# Reading a nanobody interface on a HicA toxin

The binder covers a stretch of β-strands rich in basic side chains, together with neighbouring loops and one side of a helix. That surface belongs to a HicA family toxin from a type II toxin-antitoxin system of the Terrabacteria group, and the binder is a 119-residue nanobody. Nothing here comes from experiment: structures and binding effects alike are computed predictions.

Target: MPELPVLNARQVIAALKTAGFEVIRQKGSHVRLQHPDGRTVTVPDHRGQDIGRGLLRKILRDAELSRDEFVSLLKK

Starting nanobody: QVQLVESGGGLVQAGGSLRLSCAASGSILSIDDVGWYRQAPGKQRELVAAIDGDGDTDYADSVKGRFTISRDNAKNTVYLQMNSLKPGDTAVYYCNLLRIGDDWYEDYWGQGTQVTVSS

Predicted structure:
Amino acid sequence: MPELPVLNARQVIAALKTAGFEVIRQKGSHVRLQHPDGRTVTVPDHRGQDIGRGLLRKILRDAELSRDEFVSLLKK
Amino acid sequence: QVQLVESGGGLVQAGGSLRLSCAASGSILSIDDVGWYRQAPGKQRELVAAIDGDGDTDYADSVKGRFTISRDNAKNTVYLQMNSLKPGDTAVYYCNLLRIGDDWYEDYWGQGTQVTVSS
């Protein structure tokens, strides 16, 4: 099972866009994304800090992406 | 932990008005981003209007000038005033509360209220 690297908000957003999510609202330190099927996620982007493990887990759950699916998106 | 209940939907003739309310079971905080989404049959759910704790608003292009979002934190309620309604506004309208911190977020959704606009 591939290990996840330390990721920042830009990397997470890029992977979500590859999965078909689009940015629908950007306010202050947060970016809201939605997939055409209605799935919605939020990525807090605070001063370029890395995304914590718990937050990443929440994002992947709301995006309905498994760890393996997400890792594949990072490799593209 | 936060429950949202929408009300104010119904059947209205084109050109009419409706006011939707969204009552929260707890406090609406200054860090909360609150909004209305809608979903028509066969379409994806779309953002209609949103308002943050500073009062900054966004609207979908299709509703600009006709719809107004507002929030009353003292009453724990968010409103959507819908004027000049069109048949294309027919949808289930959902209230959303997004609570976001530095390294976490919580996303709450209501059950929806039906708006039907007859021609």

Numbering runs sequentially along each chain, without an antibody scheme. Substitutions are always in the binder, and each mutant is made from and compared with the current lead, initially the starting nanobody.

## 1. Positions 56, 58 and 98

Q: Which way does D56→Y + D58→L + L98→Y shift predicted affinity?

A: Sharply downward. In the lead, CDR2 residue D56 forms a salt bridge with target K27, D58 pairs with target R25 and K27, and CDR3 residue L98 rests against target R32 and T42. The mutant cannot be placed reliably on the target. Removing acids from a basic patch may be responsible, as may the bulkier ring at 98.

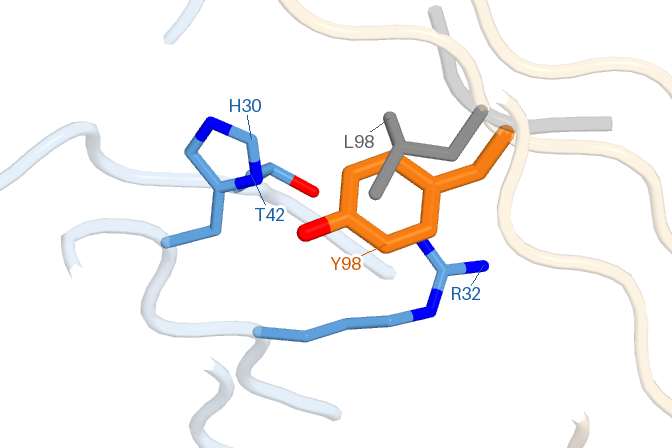
L98→Y near target H30, R32 and T42, with the old side chain gray, the new one orange and target residues blue. The close-ups each come from a single predicted structure, whose polar contacts are dashed; the discussion ignores those that don't recur across predictions.

## 2. Positions 33, 56 and 107

Q: Is the effect of D33→H + D56→Q + D107→W on affinity positive, negative, or null?

A: Strongly negative, by prediction. Binder D33 (CDR1), D56 and D107 (CDR3) form salt bridges with target R25, K27 and R32, respectively. None of the replacements is acidic, and no dependable pose emerges. Lost charge pairing is a plausible cause, though the blame cannot be divided.

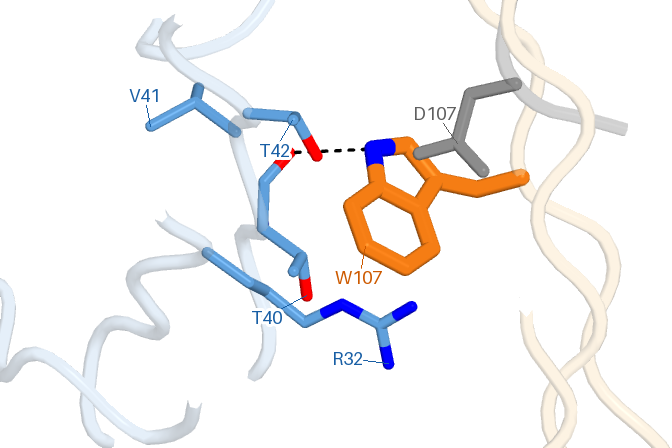
D107→W beside target R32, T40, V41 and T42.

## 3. Positions 56, 58 and 105

Q: Is binding to the target diminished in the D56→N + D58→G + Y105→L mutant?

A: Yes, predicted binding is greatly diminished. Besides removing the CDR2 acids, this replaces CDR3 residue Y105, which lies against target T42, L55, K58 and D62 and hydrogen-bonds to D62. Leucine cannot make that bond. The modelled pose is too uncertain to show which loss matters most.

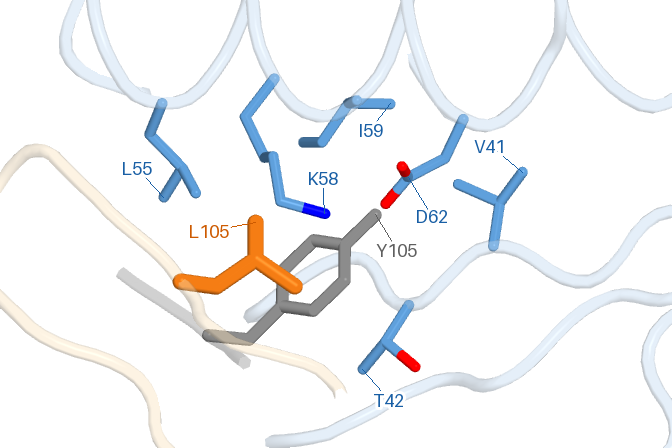
Y105→L among target V41, T42, L55, K58, I59 and D62.

## 4. Positions 100 and 107

Q: In which direction does I100→Y + D107→E move affinity?

A: Downward; affinity likely drops. In CDR3, Y100 keeps isoleucine's contact with target H30 and adds T42. E107 still pairs with target R32, but the longer acid comes close to target D62, which may repel it. Binder N96 also loses its hydrogen bond to that arginine.

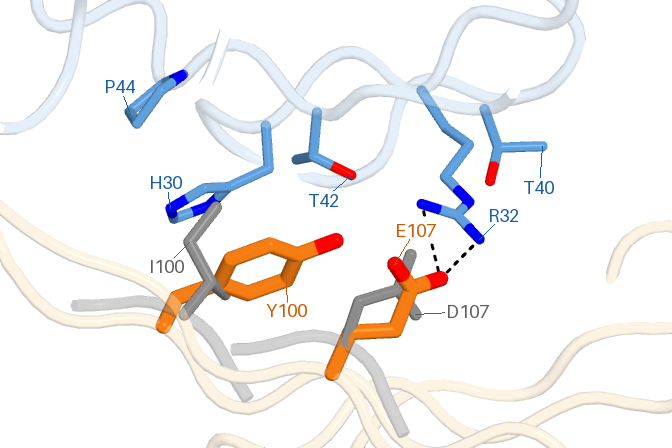
I100→Y + D107→E with target H30, R32, T40, T42 and P44.

## 5. Positions 50 and 96

Q: Is the predicted effect of A50→E + N96→Y positive, negative, or null?

A: Negative. The lead's small A50 (CDR2) sits against target R25, while N96 (CDR3) hydrogen-bonds to target R32. An acid beside arginine looks attractive, but both replacements are larger and may crowd these sites. With no trustworthy pose for the mutant, that remains an inference.

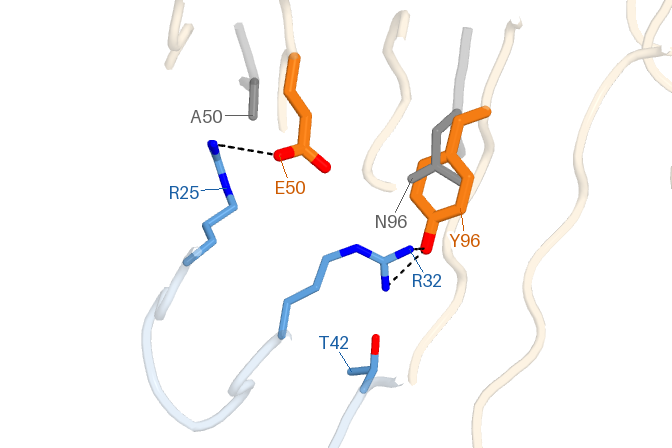
A50→E + N96→Y near target R25, R32 and T42.

## 6. Positions 58 and 101

Q: Does D58→Q + G101→Y diminish binding?

A: No; predicted binding is enhanced. Q58 gives up aspartate's salt bridges but stays against target R25, hydrogen-bonding to it and to the backbone of target I24. Binder D52 now pairs with target K27, perhaps compensating for the lost charge, and binder W104 meets target G54. Y101 in CDR3 makes no lasting contact, whereas glycine grazed target P44. Both substitutions enter the current lead.

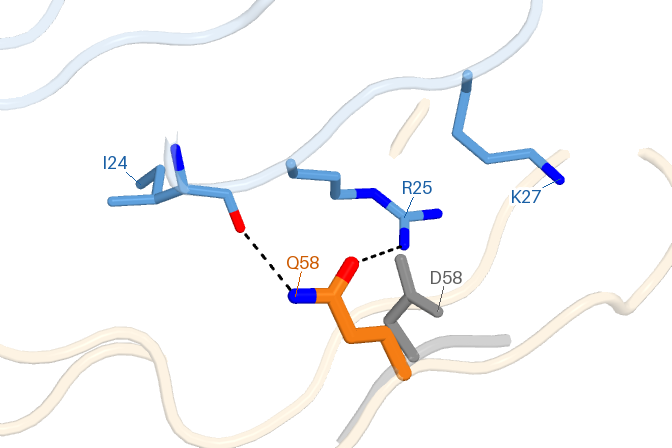
D58→Q beside target I24, R25 and K27.

## 7. Positions 58 and 107

Q: Predict the direction in which Q58→Y + D107→Y shifts affinity.

A: Downward; affinity likely drops a long way. Y58 only brushes target I24 and R25, without glutamine's hydrogen bonds. Y107 finds target T40 and hydrogen-bonds to T42, but the salt bridge to target R32 disappears, as does binder N96's bond to it. The new contacts appear to be a poor exchange.

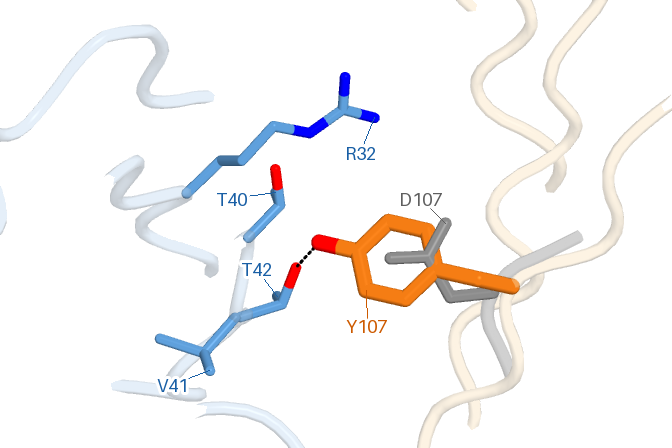
D107→Y with target R32, T40, V41 and T42.

## 8. Positions 103 and 106

Q: Is the effect of D103→Q + E106→Y on affinity positive, negative, or null?

A: Positive, in the model. In CDR3, D103 hardly reached target H46 and L55; the longer, neutral Q103 hydrogen-bonds to the backbone of target loop residues D50 and G52. Binder D33 also gains a hydrogen bond to target H30. Position 106 has no stable contact before or after, so Q103 is the more visible explanation, though it is not tested alone. Both are carried forward.

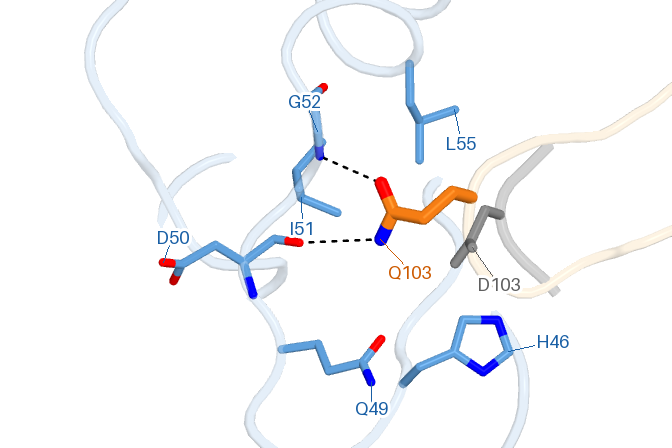
D103→Q near target H46, Q49, D50, I51, G52 and L55.

## 9. Positions 52 and 100

Q: Is binding diminished in the D52→Y + I100→Y mutant?

A: Yes, greatly, according to the prediction. D52→Y removes a CDR2 salt bridge to target K27, and I100→Y puts a larger ring where isoleucine fits against target H30 and P44. No convincing pose results. Y100 still allowed one in mutant 4, which casts some suspicion on losing D52.

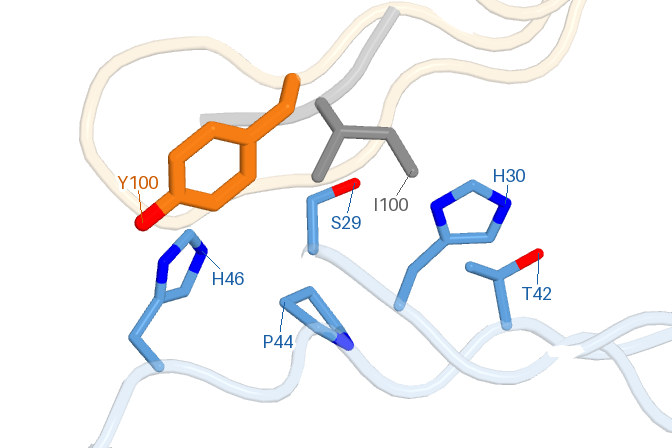
I100→Y, overlaid on the earlier design's pose, with target S29, H30, T42, P44 and H46.

## 10. Positions 33, 58 and 96

Q: Which way does D33→E + Q58→W + N96→W shift affinity?

A: Far downward, by prediction. E33 preserves aspartate's interactions with target R25 and H30. The tryptophans lie against target R25 and R32 but lack the hydrogen bonds of the amides they replace. Binder Y37 loses target I24, and binder L47 and A50 lose R25, suggesting that the added bulk disturbs neighbouring packing.

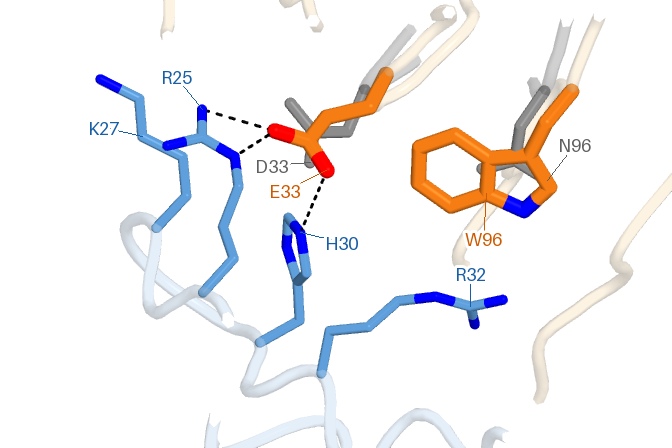
D33→E + N96→W with target R25, K27, H30 and R32.

## 11. Positions 102 and 105

Q: Is the predicted effect of D102→Y + Y105→I positive, negative, or null?

A: Strongly negative. CDR3 residue D102 touches and hydrogen-bonds to target H46, which Y102 merely skims. I105 retains contact with target T42, P44, L55 and K58 but has no hydroxyl for D62. Binder W104 also loses target L55 and K58, so the hold on the helix seems to loosen.

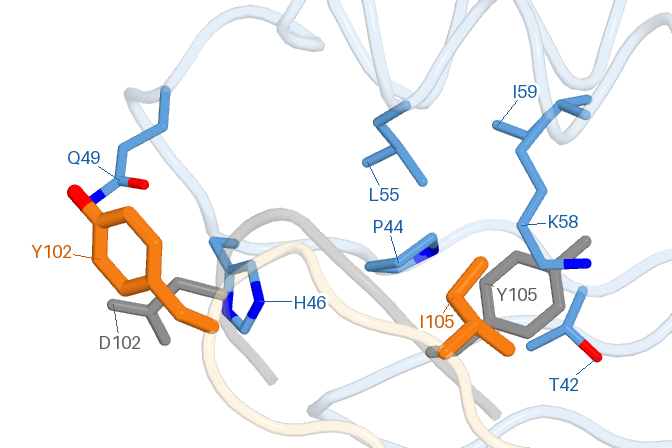
Y105→I + D102→Y among target T42, P44, H46, Q49, L55, K58 and I59.

## 12. Positions 101 and 102

Q: Does Y101→G + D102→E diminish binding?

A: No, predicted binding is about the same. Either residue at 101 only grazes target P44 and H46, so the ring seems dispensable. E102 still touches target H46, trading hydrogen bonds there for a backbone bond to target Q49. Binder W104 again loses target L55 and K58, so that loss alone probably cannot explain mutant 11. The current lead stays.

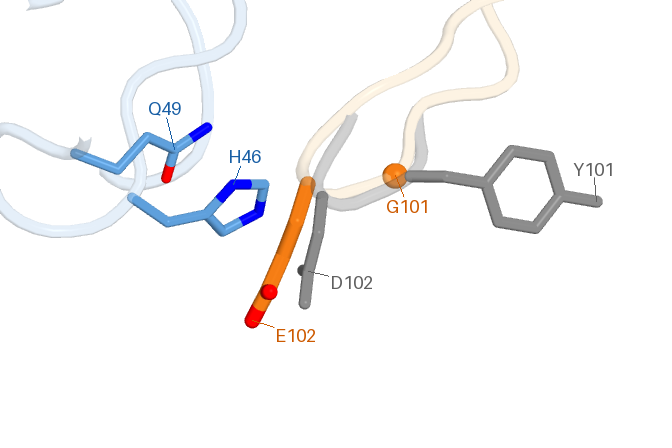
D102→E + Y101→G beside target H46 and Q49.

## 13. Positions 98 and 101

Q: In which direction does L98→S + Y101→I move affinity?

A: Downward; affinity likely falls steeply. S98 hydrogen-bonds to target H30 but gives up leucine's packing against target R32 and T42, while binder D33 loses its hold on H30. I101 makes no persistent contact. Since 101 appeared tolerant in mutant 12, shrinking L98 is the likelier cause.

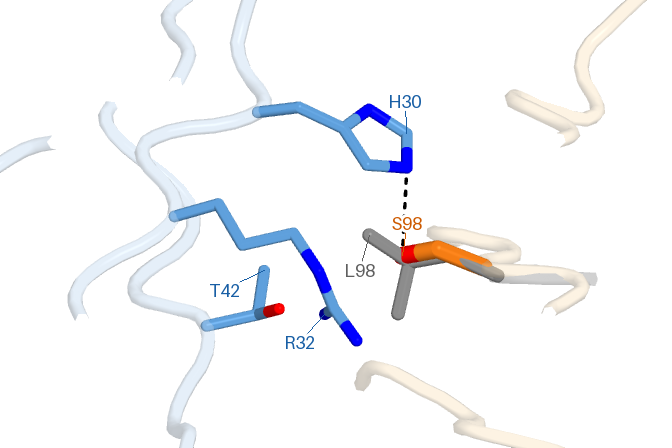
L98→S with target H30, R32 and T42.

## 14. Positions 31, 34 and 102

Q: Is the effect of I31→N + V34→L + D102→I on affinity positive, negative, or null?

A: The predicted effect is positive. I102 exchanges aspartate's hydrogen bonds to target H46 for packing against H46 and Q49, suggesting that this loop accepts a medium-sized nonpolar partner. CDR1 positions 31 and 34 have no steady target contact before or after, but could act through loop shape, so credit remains shared. All three join the current lead.

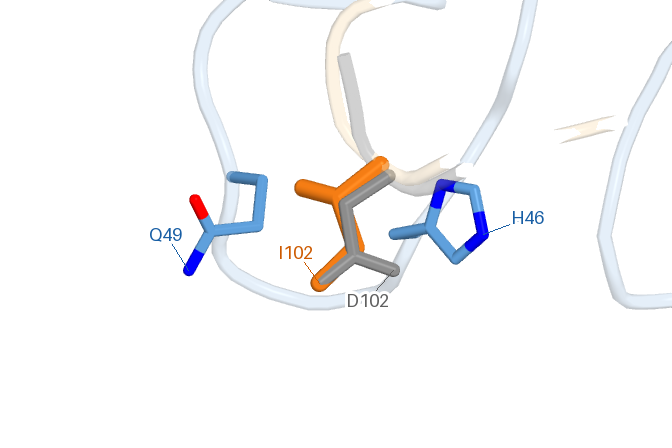
D102→I beside target H46 and Q49.

## 15. Positions 96 and 107

Q: Is binding diminished in the N96→S + D107→N mutant?

A: Yes, predicted binding is much diminished. The shorter S96 scarcely reaches target R32, and neutral N107 forfeits the salt bridge to it, only brushing target T40. These chemically modest changes strip polar partners from the same arginine, which probably explains the size of the drop.

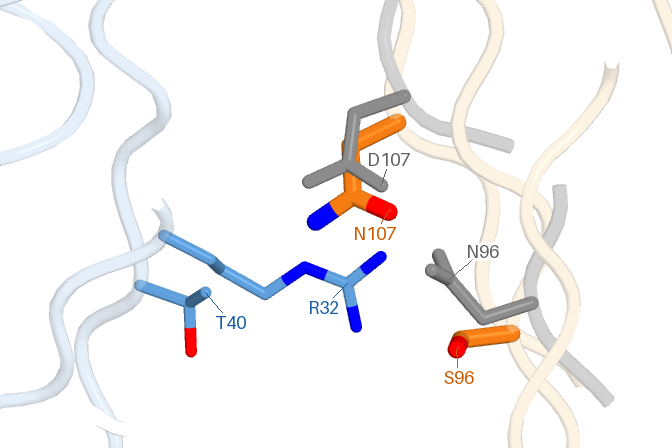
D107→N + N96→S near target R32 and T40.

## 16. Positions 51 and 102

Q: Predict the direction in which I51→Y + I102→W shifts affinity.

A: Downward; affinity likely drops considerably. Binder position 51, in CDR2, has only marginal contact with target R25 either way. W102 keeps the packing on target H46 and Q49 and adds a backbone hydrogen bond to H46. The contacts do not explain this result.

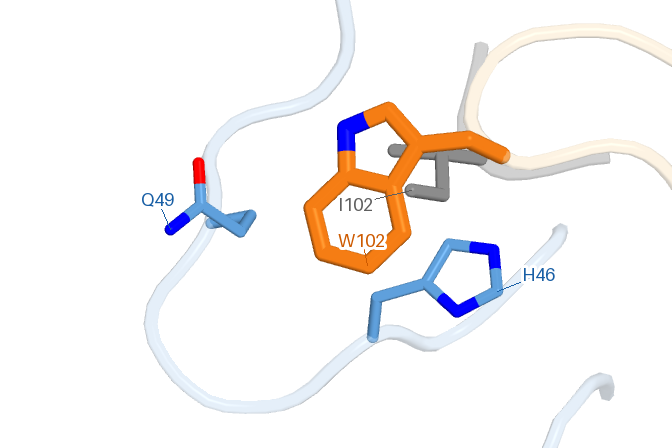
I102→W beside target H46 and Q49.

## What this target wants

The best design is mutant 14, which carries I31→N + V34→L + D58→Q + G101→Y + D102→I + D103→Q + E106→Y. It has a confidently modelled interface and is predicted to bind far better than the start.

Final nanobody: QVQLVESGGGLVQAGGSLRLSCAASGSILSNDDLGWYRQAPGKQRELVAAIDGDGDTQYADSVKGRFTISRDNAKNTVYLQMNSLKPGDTAVYYCNLLRIYIQWYYDYWGQGTQVTVSS

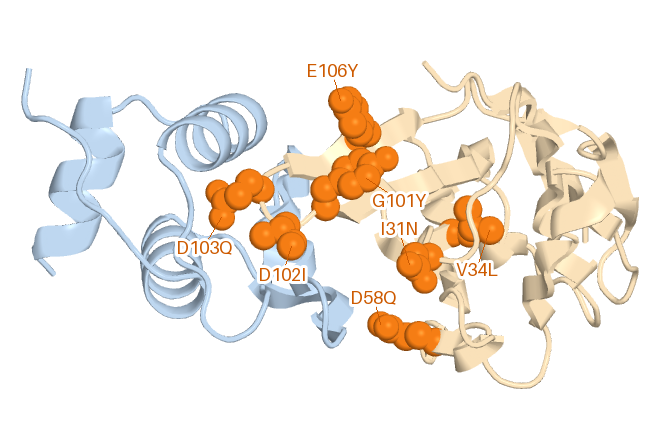
The whole final complex, with the target pale blue, the binder pale orange and side chains that differ from the start as orange spheres.

Because substitutions came in groups, preferences at single positions are inferences. On the basic strands, the predictions favor binder acids at 33 for target R25, at 52 and 56 for K27, and at 107, preferably aspartate, for R32. They also favor hydrogen-bonding amides, with binder Q58 facing target I24 and R25, and binder N96 facing R32. The binder's small A50 and framework Y37 and L47 pack alongside.

In CDR3, the predictions favor aliphatic side chains at 98, 100 and 102, covering target H30, R32, T42, P44, H46 and Q49. Binder Q103 suits the target's loop backbone at D50 and G52, and binder Y105 offers the helix both a ring for packing and a hydroxyl for target D62. Position 101 appears flexible.

The predictions argue against stripping polar partners from target R32, shrinking binder L98, or placing large aromatics at binder positions 58, 96, 100, 102 or 107. Every mutant that added such a ring at those sites ranked below its lead, even when it made new contacts.